# Editing a nanobody against an anti-sigma factor antagonist

The target is an anti-sigma factor antagonist from Cyanophyceae.

Target sequence: MITYRKGNSVLIQPKGHLDLEGGMTLKHKLTEVICDRHDLCIVDLTEVEFIDSAGLTALIYGLNLALENGCRLTLHNPHPSVKLVFEITQLDQVFEIVESTQLEQDFSAMPELIFTAVPLVSAA

Starting nanobody, numbered sequentially along the chain: QVQLQESGGGLVQPGGSLRLSCAASGSISSYILMGWYRQPPGKQREWVATIFSNGTIMYADSVKGRFAISRDNAKNTVYLQMNDLKPEDTAVYYCNALSLRGESWGQGTQVTVSS

The two are predicted to dock like this:
């Protein structure tokens, strides 16, 4: 599981299966980074191929912890099969789910001020 | 937090059936999910089945077609009907419930499938 930090933001990239073992690993990492007072925690689901109820439990635990600590939790790029699980369970109405094409690159280029809500204006 | 209590475990012959119950101390209609895990002897706890608040059900591949999860909101109880039991189904079975406030686990009930 890869973790990137920039300012008060964290990007976490779990891989494979969010099952009992993968969910426990993610839960541990989310606890670490959210308790370390980050403003934004991004979970990149691009490489997650499967999720069961244990994985959903870990994500819900992370959401509760983020809410308690003033941290925004976002889930990015779920595979269609994972997105379907969110839709069937209506957890897509609970989680903030974002589609992005260059998440790792965009995160690395993100200015330190993004947690202060400074608008990014593109050159046009 | 709701308290969960499993019951219905026991010794059964291969090919037999058992029905597990998970009684909750409060309303279960507000939980996001409830389900069952099991821990075989000497192995890690593994997921078995889940029922979500909207009635959606998911099963582990190893039990699909043999086990059935259901719930009775009036009785605040979740059930696991286990049919065509095999020796590899031998485990302690745990009930689990999750809300946005947290997770609850039962104490477990032993299921032994032995000839």
């Amino acid at each position: 599981m890869i973790t990137y930090r920039k300012g008060n933001s964290v990007l976490i990239q779990p891989k494979g299966h969010l099952d009992l073992e993968g969910g426990m690993t993610l839960k541990h990492k989310l606890t670490e980074v959210i308790c370390d007072r980050h403003d934004l925690c991004i979970v990149d689901l691009t490489e997650v191929e499967f999720i069961d109820s244990a994985g959903l439990t870990a994500l819900i635990y992370g959401l509760n912890l983020a809410l308690e600590n003033g941290c925004r939790l976002t889930l990015h790029n779920p595979h269609p099969s994972v997105k379907l699980v969110f839709e069937i369970t209506q957890l897509d109405q609970v989680f903030e789910i974002v589609e992005s094409t260059q998440l790792e690159q965009d995160f690395s280029a993100m200015p330190e001020l993004i947690f202060t809500a400074v608008p990014l204006v593109s050159a046009a | 937090q709701v308290q969960l209590q499993e019951s219905g475990g026991g010794l059964v012959q291969p090919g037999g059936s058992l029905r597990l119950s998970c009684a909750a101390s409060g309303s279960i209609s507000s939980y996001i999910l409830m389900g069952w895990y099991r821990q075989p002897p000497g192995k890690q706890r593994e997921w078995v089945a889940t029922i979500f608040s909207n009635g959606t059900i998911m099963y582990a591949d190893s039990v699909k077609g043999r086990f059935a999860i259901s719930r009775d909101n009036a009785k605040n109880t979740v059930y696991l009907q286990m049919n065509d039991l095999k020796p590899e189904d031998t485990a302690v079975y745990y009930c689990n419930a999750l809300s946005l406030r947290g997770e609850s686990w039962g104490q477990g009930t032993q299921v032994t499938v032995s000839s």

All structures here are computed models, and every binding outcome is a prediction drawn from them.

## 1. F52->Y and E103->D

Problem: The binder's F52, in CDR2, rests against target L56 and T89, while its E103, in CDR3, grazes target K27 and T57. Which direction does predicted binding move with F52->Y and E103->D?

Solution: Nowhere much, so the starting design remains the baseline. Y52 trades target L56 for V85 and I88, and D103 settles against target T57. The binder's N54 loses its hydrogen bond to the target's I88 backbone, so gains and losses may cancel.

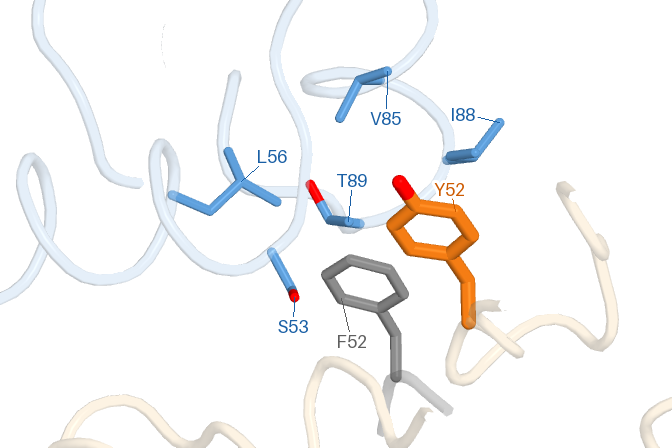
F52->Y near target L56, V85, I88 and T89, with the old side chain gray, the new one orange and the target blue. The close-ups each come from a single predicted structure, whose polar contacts are dashed; the description keeps to bonds found in a majority of the models.

## 2. F52->L and G102->D

Problem: Binder F52 touches target L56 and T89, and G102 in CDR3 has no steady partner. True or false: F52->L with G102->D is predicted to cost binding.

Solution: True, and heavily. The model cannot place this candidate reliably. Losing the aromatic ring or a flexible glycine could be responsible.

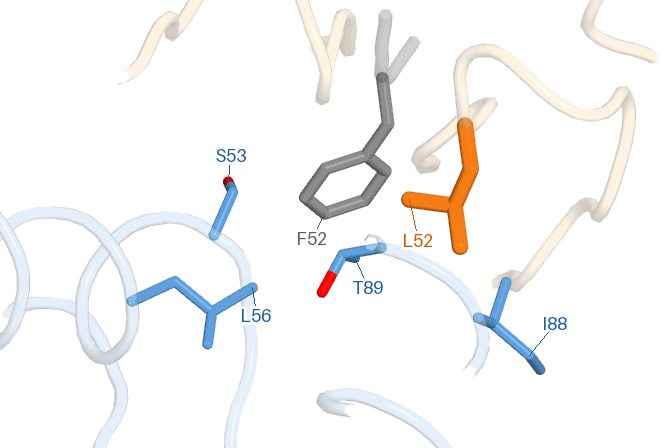
F52->L beside target S53, L56, I88 and T89.

## 3. N54->H and L98->V

Problem: Binder N54, in CDR2, hydrogen-bonds to the target's I88 backbone, and L98, in CDR3, leans on target T57 and I60. Is the N54->H, L98->V candidate a weaker or stronger predicted partner?

Solution: Much stronger, and it becomes the baseline. H54 bonds to the target's T89 backbone and touches T89 and Q90, while V98 keeps leucine's partners. Binder T56 swaps its packing against target I88 for a hydrogen bond to that backbone, and binder M58 meets target D52. Compact valine may let the binder sit closer, though either edit could drive the gain.

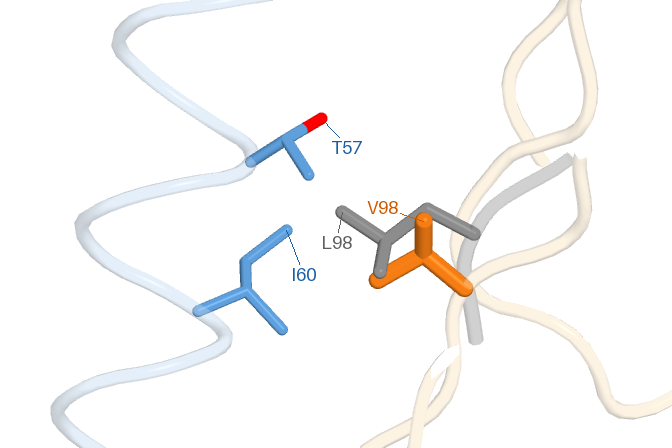
L98->V beside target T57 and I60.

## 4. F52->M and E103->D

Problem: In the new baseline, binder F52 still touches target L56 and T89, and E103 forms a salt bridge with target K27. Do F52->M and E103->D improve predicted binding?

Solution: No, it falls sharply, and no dependable complex emerges. Methionine lacks the flat ring, and the shorter aspartate may struggle to reach the lysine.

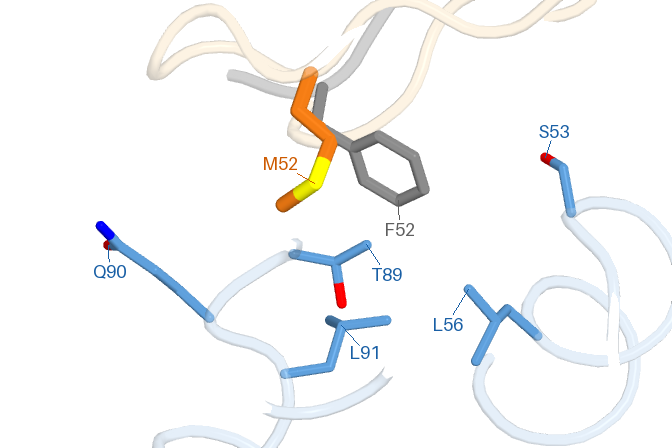
F52->M laid onto the baseline's pose, near target L56, T89 and L91.

## 5. F52->I and G102->N

Problem: Binder F52 spans target L56 and T89, while G102 just brushes target N64. Where do F52->I and G102->N take predicted binding?

Solution: Far downward. I52 retains only target T89, and N102 finds no lasting contact. Binder L33 replaces I32 against target I60, and binder M58 leaves target D52. Isoleucine may be too small to fill the ring's space, although the glycine edit could contribute.

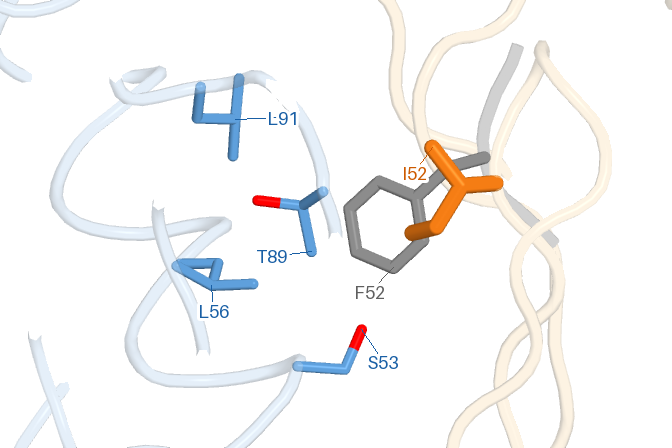
F52->I with target S53, L56, T89 and L91.

## 6. S99->D and L100->F

Problem: In the binder's CDR3, S99 skims target I60 and L100 nestles against target L63. True or false: S99->D with L100->F would lower predicted binding.

Solution: True, by a wide margin. D99 still only skims I60. F100 leaves L63 for target V94 and makes a backbone hydrogen bond to target N64. The ring may fit this helix poorly, or a charge may be unwelcome beside nonpolar I60.

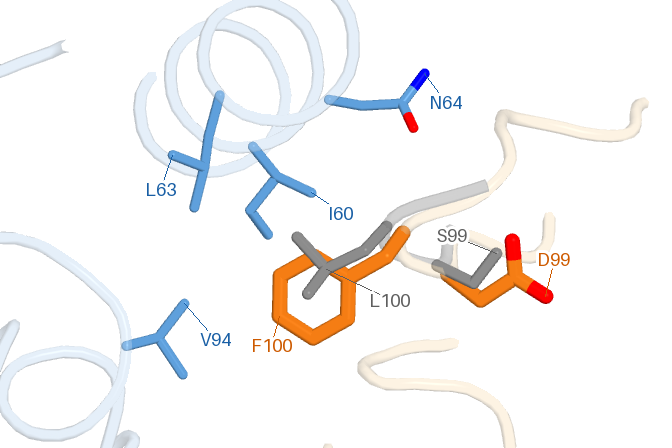
L100->F and S99->D near target I60, L63, N64 and V94.

## 7. T50->Y and H54->T

Problem: In CDR2, binder T50 hydrogen-bonds to target S53, and H54 engages target T89 and Q90. Do T50->Y and H54->T make a weaker or stronger partner in the model?

Solution: Far weaker, it appears, with no trustworthy pose. Tyrosine probably crowds a spot suited to a small hydroxyl side chain, and threonine may fall short of the backbone that histidine reaches.

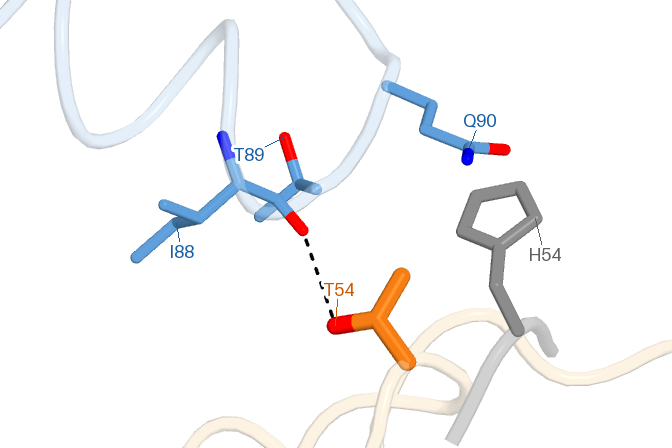
H54->T beside target I88, T89 and Q90.

## 8. H54->N and I57->L

Problem: Binder H54 bonds to the target's T89 backbone and touches T89 and Q90, while I57, also in CDR2, has no steady target contact. Are H54->N and I57->L expected to help binding?

Solution: Yes, predicted binding goes up, and this is the new baseline. The restored N54 bonds to the target's I88 backbone while keeping T89 and Q90, and binder T56 regains its packing against I88. L57 has no steady contact either, so any effect it has is probably indirect. Since histidine proves dispensable, V98 looks the likelier source of candidate 3's gain.

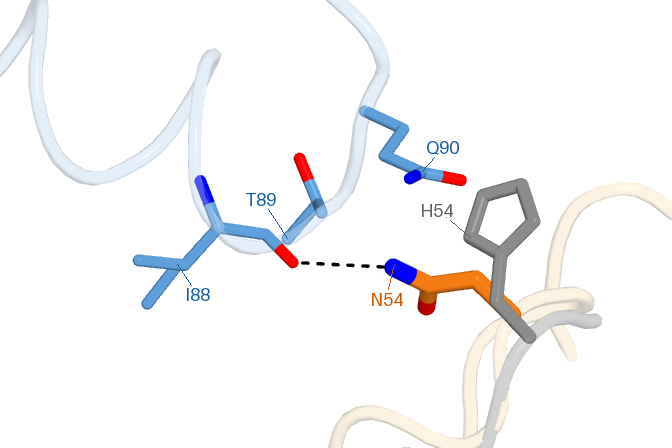
H54->N beside target I88, T89 and Q90.

## 9. F52->Y and V98->M

Problem: Binder F52 lies against target L56 and T89, and V98 against target T57 and I60. Which way does predicted binding go with F52->Y and V98->M?

Solution: Steeply downward. Both new residues keep the same partners, and binder M58 loses target D52, so the contacts explain little. Tyrosine was tolerated in candidate 1, which casts suspicion on the longer methionine, though the baseline has since changed.

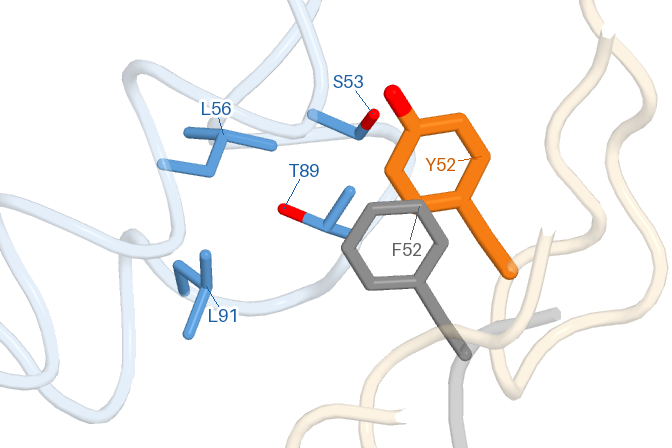
F52->Y with target S53, L56, T89 and L91.

## 10. I32->V and T56->N

Problem: Binder I32, in CDR1, touches target I60, while T56 rests on target I88 and bonds to its backbone. True or false: I32->V with T56->N costs binding in the model.

Solution: True, a great deal, and the binder's placement becomes uncertain. Valine shortens a hydrophobic contact, and asparagine lacks threonine's methyl group. Either loss might loosen the fit.

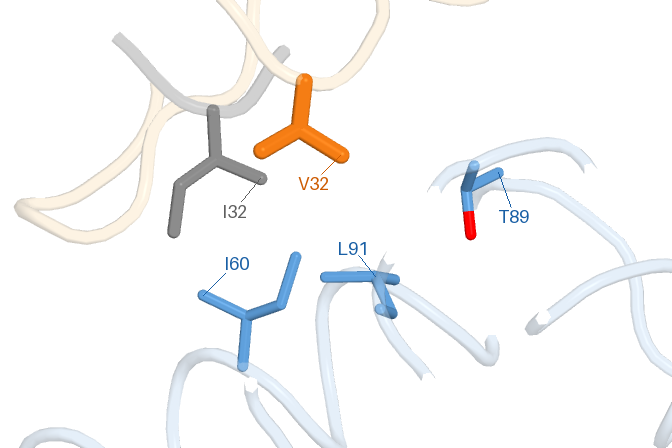
I32->V near target I60, T89 and L91.

## 11. M58->F and R101->G

Problem: Binder M58, in CDR2, lies against target D52, and R101, in CDR3, grazes target N64. Is the M58->F, R101->G candidate predicted to be a weaker or stronger partner?

Solution: Much weaker, with no convincing pose. A rigid ring may not fit where methionine can bend, and glycine could make CDR3 floppier.

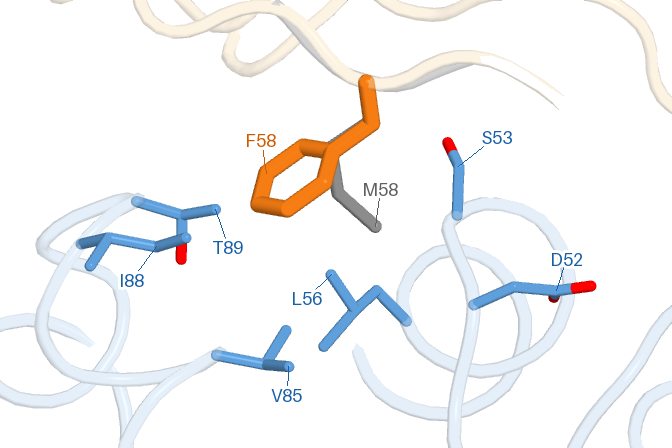
M58->F laid onto the baseline's pose, near target D52, S53 and I88.

## 12. F52->L and S99->D

Problem: Binder F52 contacts target L56 and T89, and S99 lightly touches target I60. Does F52->L with S99->D raise predicted binding?

Solution: No, it drops a long way, and the model settles on no clear arrangement. Both edits have appeared in other poor candidates, so the missing ring and the added charge remain equally plausible causes.

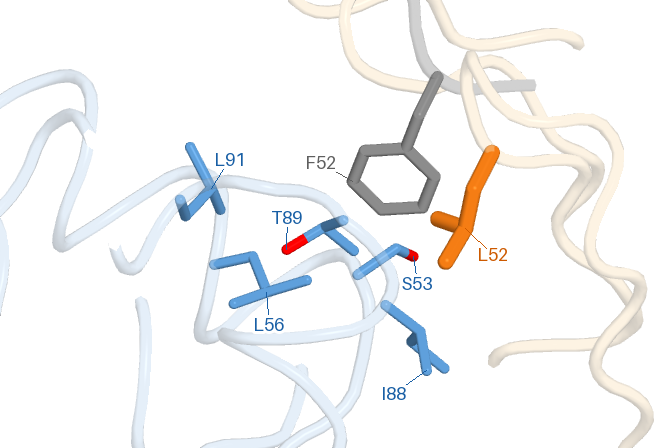
F52->L among target S53, L56, T89 and L91.

## 13. L33->V and F52->V

Problem: Binder L33, in CDR1, brushes target S53, T57 and I60, while F52 covers target L56 and T89. Where does computed binding head with L33->V and F52->V?

Solution: Far downward, without a reliable pose. Shrinking both side chains probably leaves a gap against the target's helix.

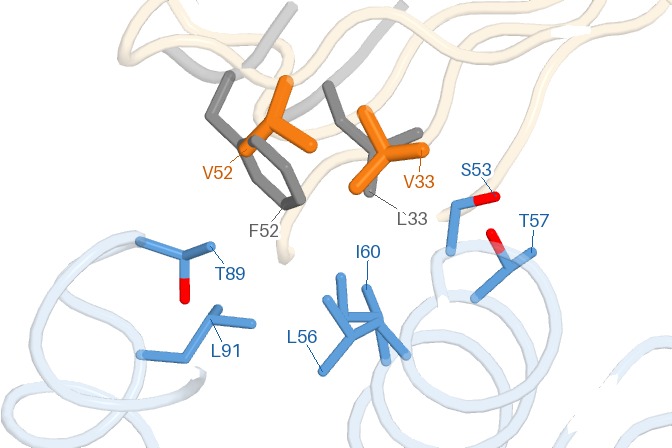
F52->V and L33->V near target S53, L56, T57, I60 and T89.

## 14. M58->F and V98->L

Problem: Binder M58 touches target D52, and V98 meets target T57 and I60. True or false: M58->F with V98->L sacrifices predicted binding.

Solution: True, and the loss is large. The model finds no secure placement. The starting design docked with L98, whereas neither candidate carrying F58 docks convincingly, so the ring is the likelier disruption, though leucine may add to it.

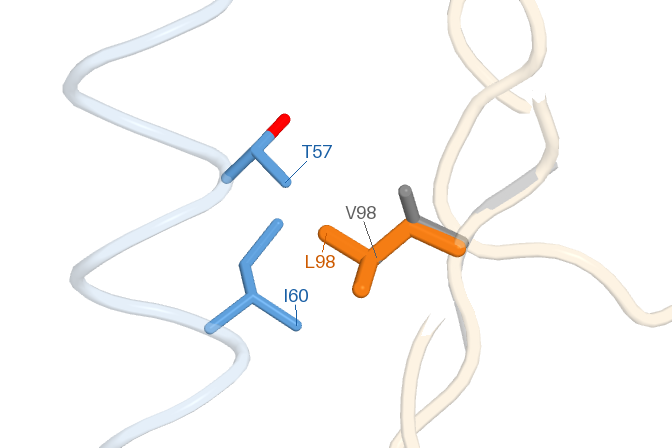
V98->L laid onto the baseline's pose, beside target T57 and I60.

## 15. N54->R and L100->F

Problem: Binder N54 bonds to the target's I88 backbone and touches T89 and Q90. Binder L100 sits against target L63, with a backbone hydrogen bond to target N64. Do N54->R and L100->F give a weaker or stronger modeled partner?

Solution: Far weaker. R54 bonds to Q90 but gives up I88 and T89, perhaps because it is too long. F100 keeps the N64 bond and again exchanges L63 for target V94, a shift shared with candidate 6.

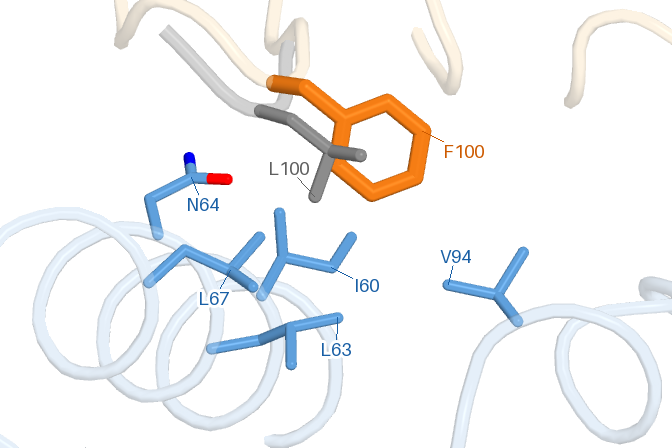
L100->F near target L63, N64, L67 and V94.

## 16. V98->Q and S99->V

Problem: Binder V98 presses against target T57 and I60, and S99 just reaches I60. Will V98->Q and S99->V improve predicted binding?

Solution: No, it is much worse, and the pose is unresolved. Glutamine brings a long polar side chain to a largely nonpolar patch, and branched valine may strain the loop at 99.

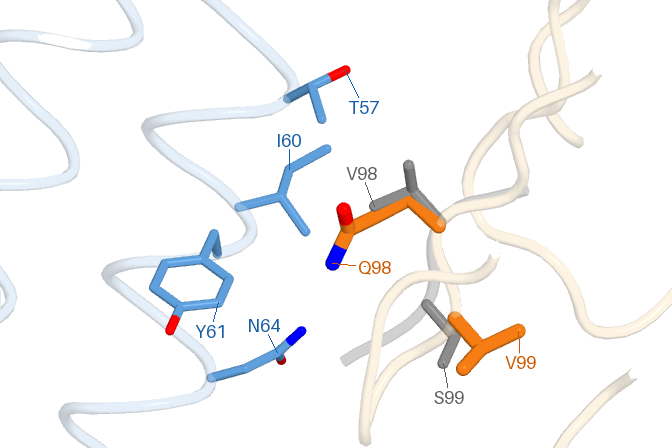
V98->Q and S99->V near target T57, I60, Y61 and N64.

## What this target wants

Candidate 8 is the best design, with a confidently modeled interface and far better predicted binding than the start. Its only net edits are I57->L and L98->V.

Final sequence: QVQLQESGGGLVQPGGSLRLSCAASGSISSYILMGWYRQPPGKQREWVATIFSNGTLMYADSVKGRFAISRDNAKNTVYLQMNDLKPEDTAVYYCNAVSLRGESWGQGTQVTVSS

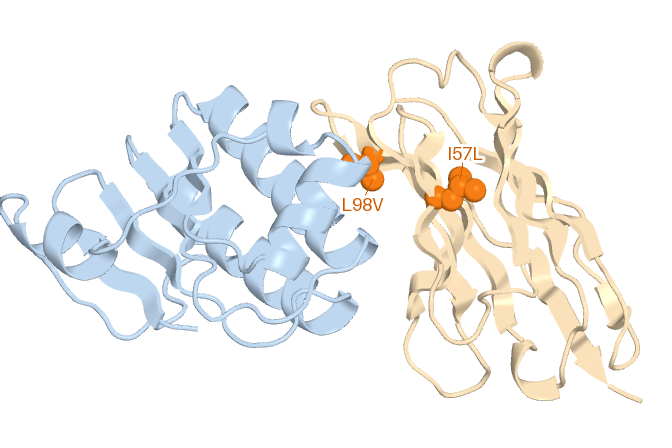
The final complex, with the target pale blue, the binder pale orange and side chains that differ from the start as orange spheres.

Because the edits come in pairs, preferences at single positions are inferences. The predictions favor hydrophobic side chains of the right size along the target's helix: compact V98 against T57 and I60, I32 against I60, and L100 against L63. They also favor an aromatic ring at binder position 52, between target L56 and T89.

Small polar residues suit the nearby hydrogen bonds, with binder T50 at target S53 and binder N54 and T56 at the target's I88 backbone. Flexible M58 meets target D52, and E103 reaches target K27. The framework's Y37, R45 and W47, never edited here, cover target L20 and D52 through A54.

The predictions argue against nonaromatic residues at binder position 52, rings at 50, 58 or 100, longer side chains at 98, arginine at 54 and aspartate at 99.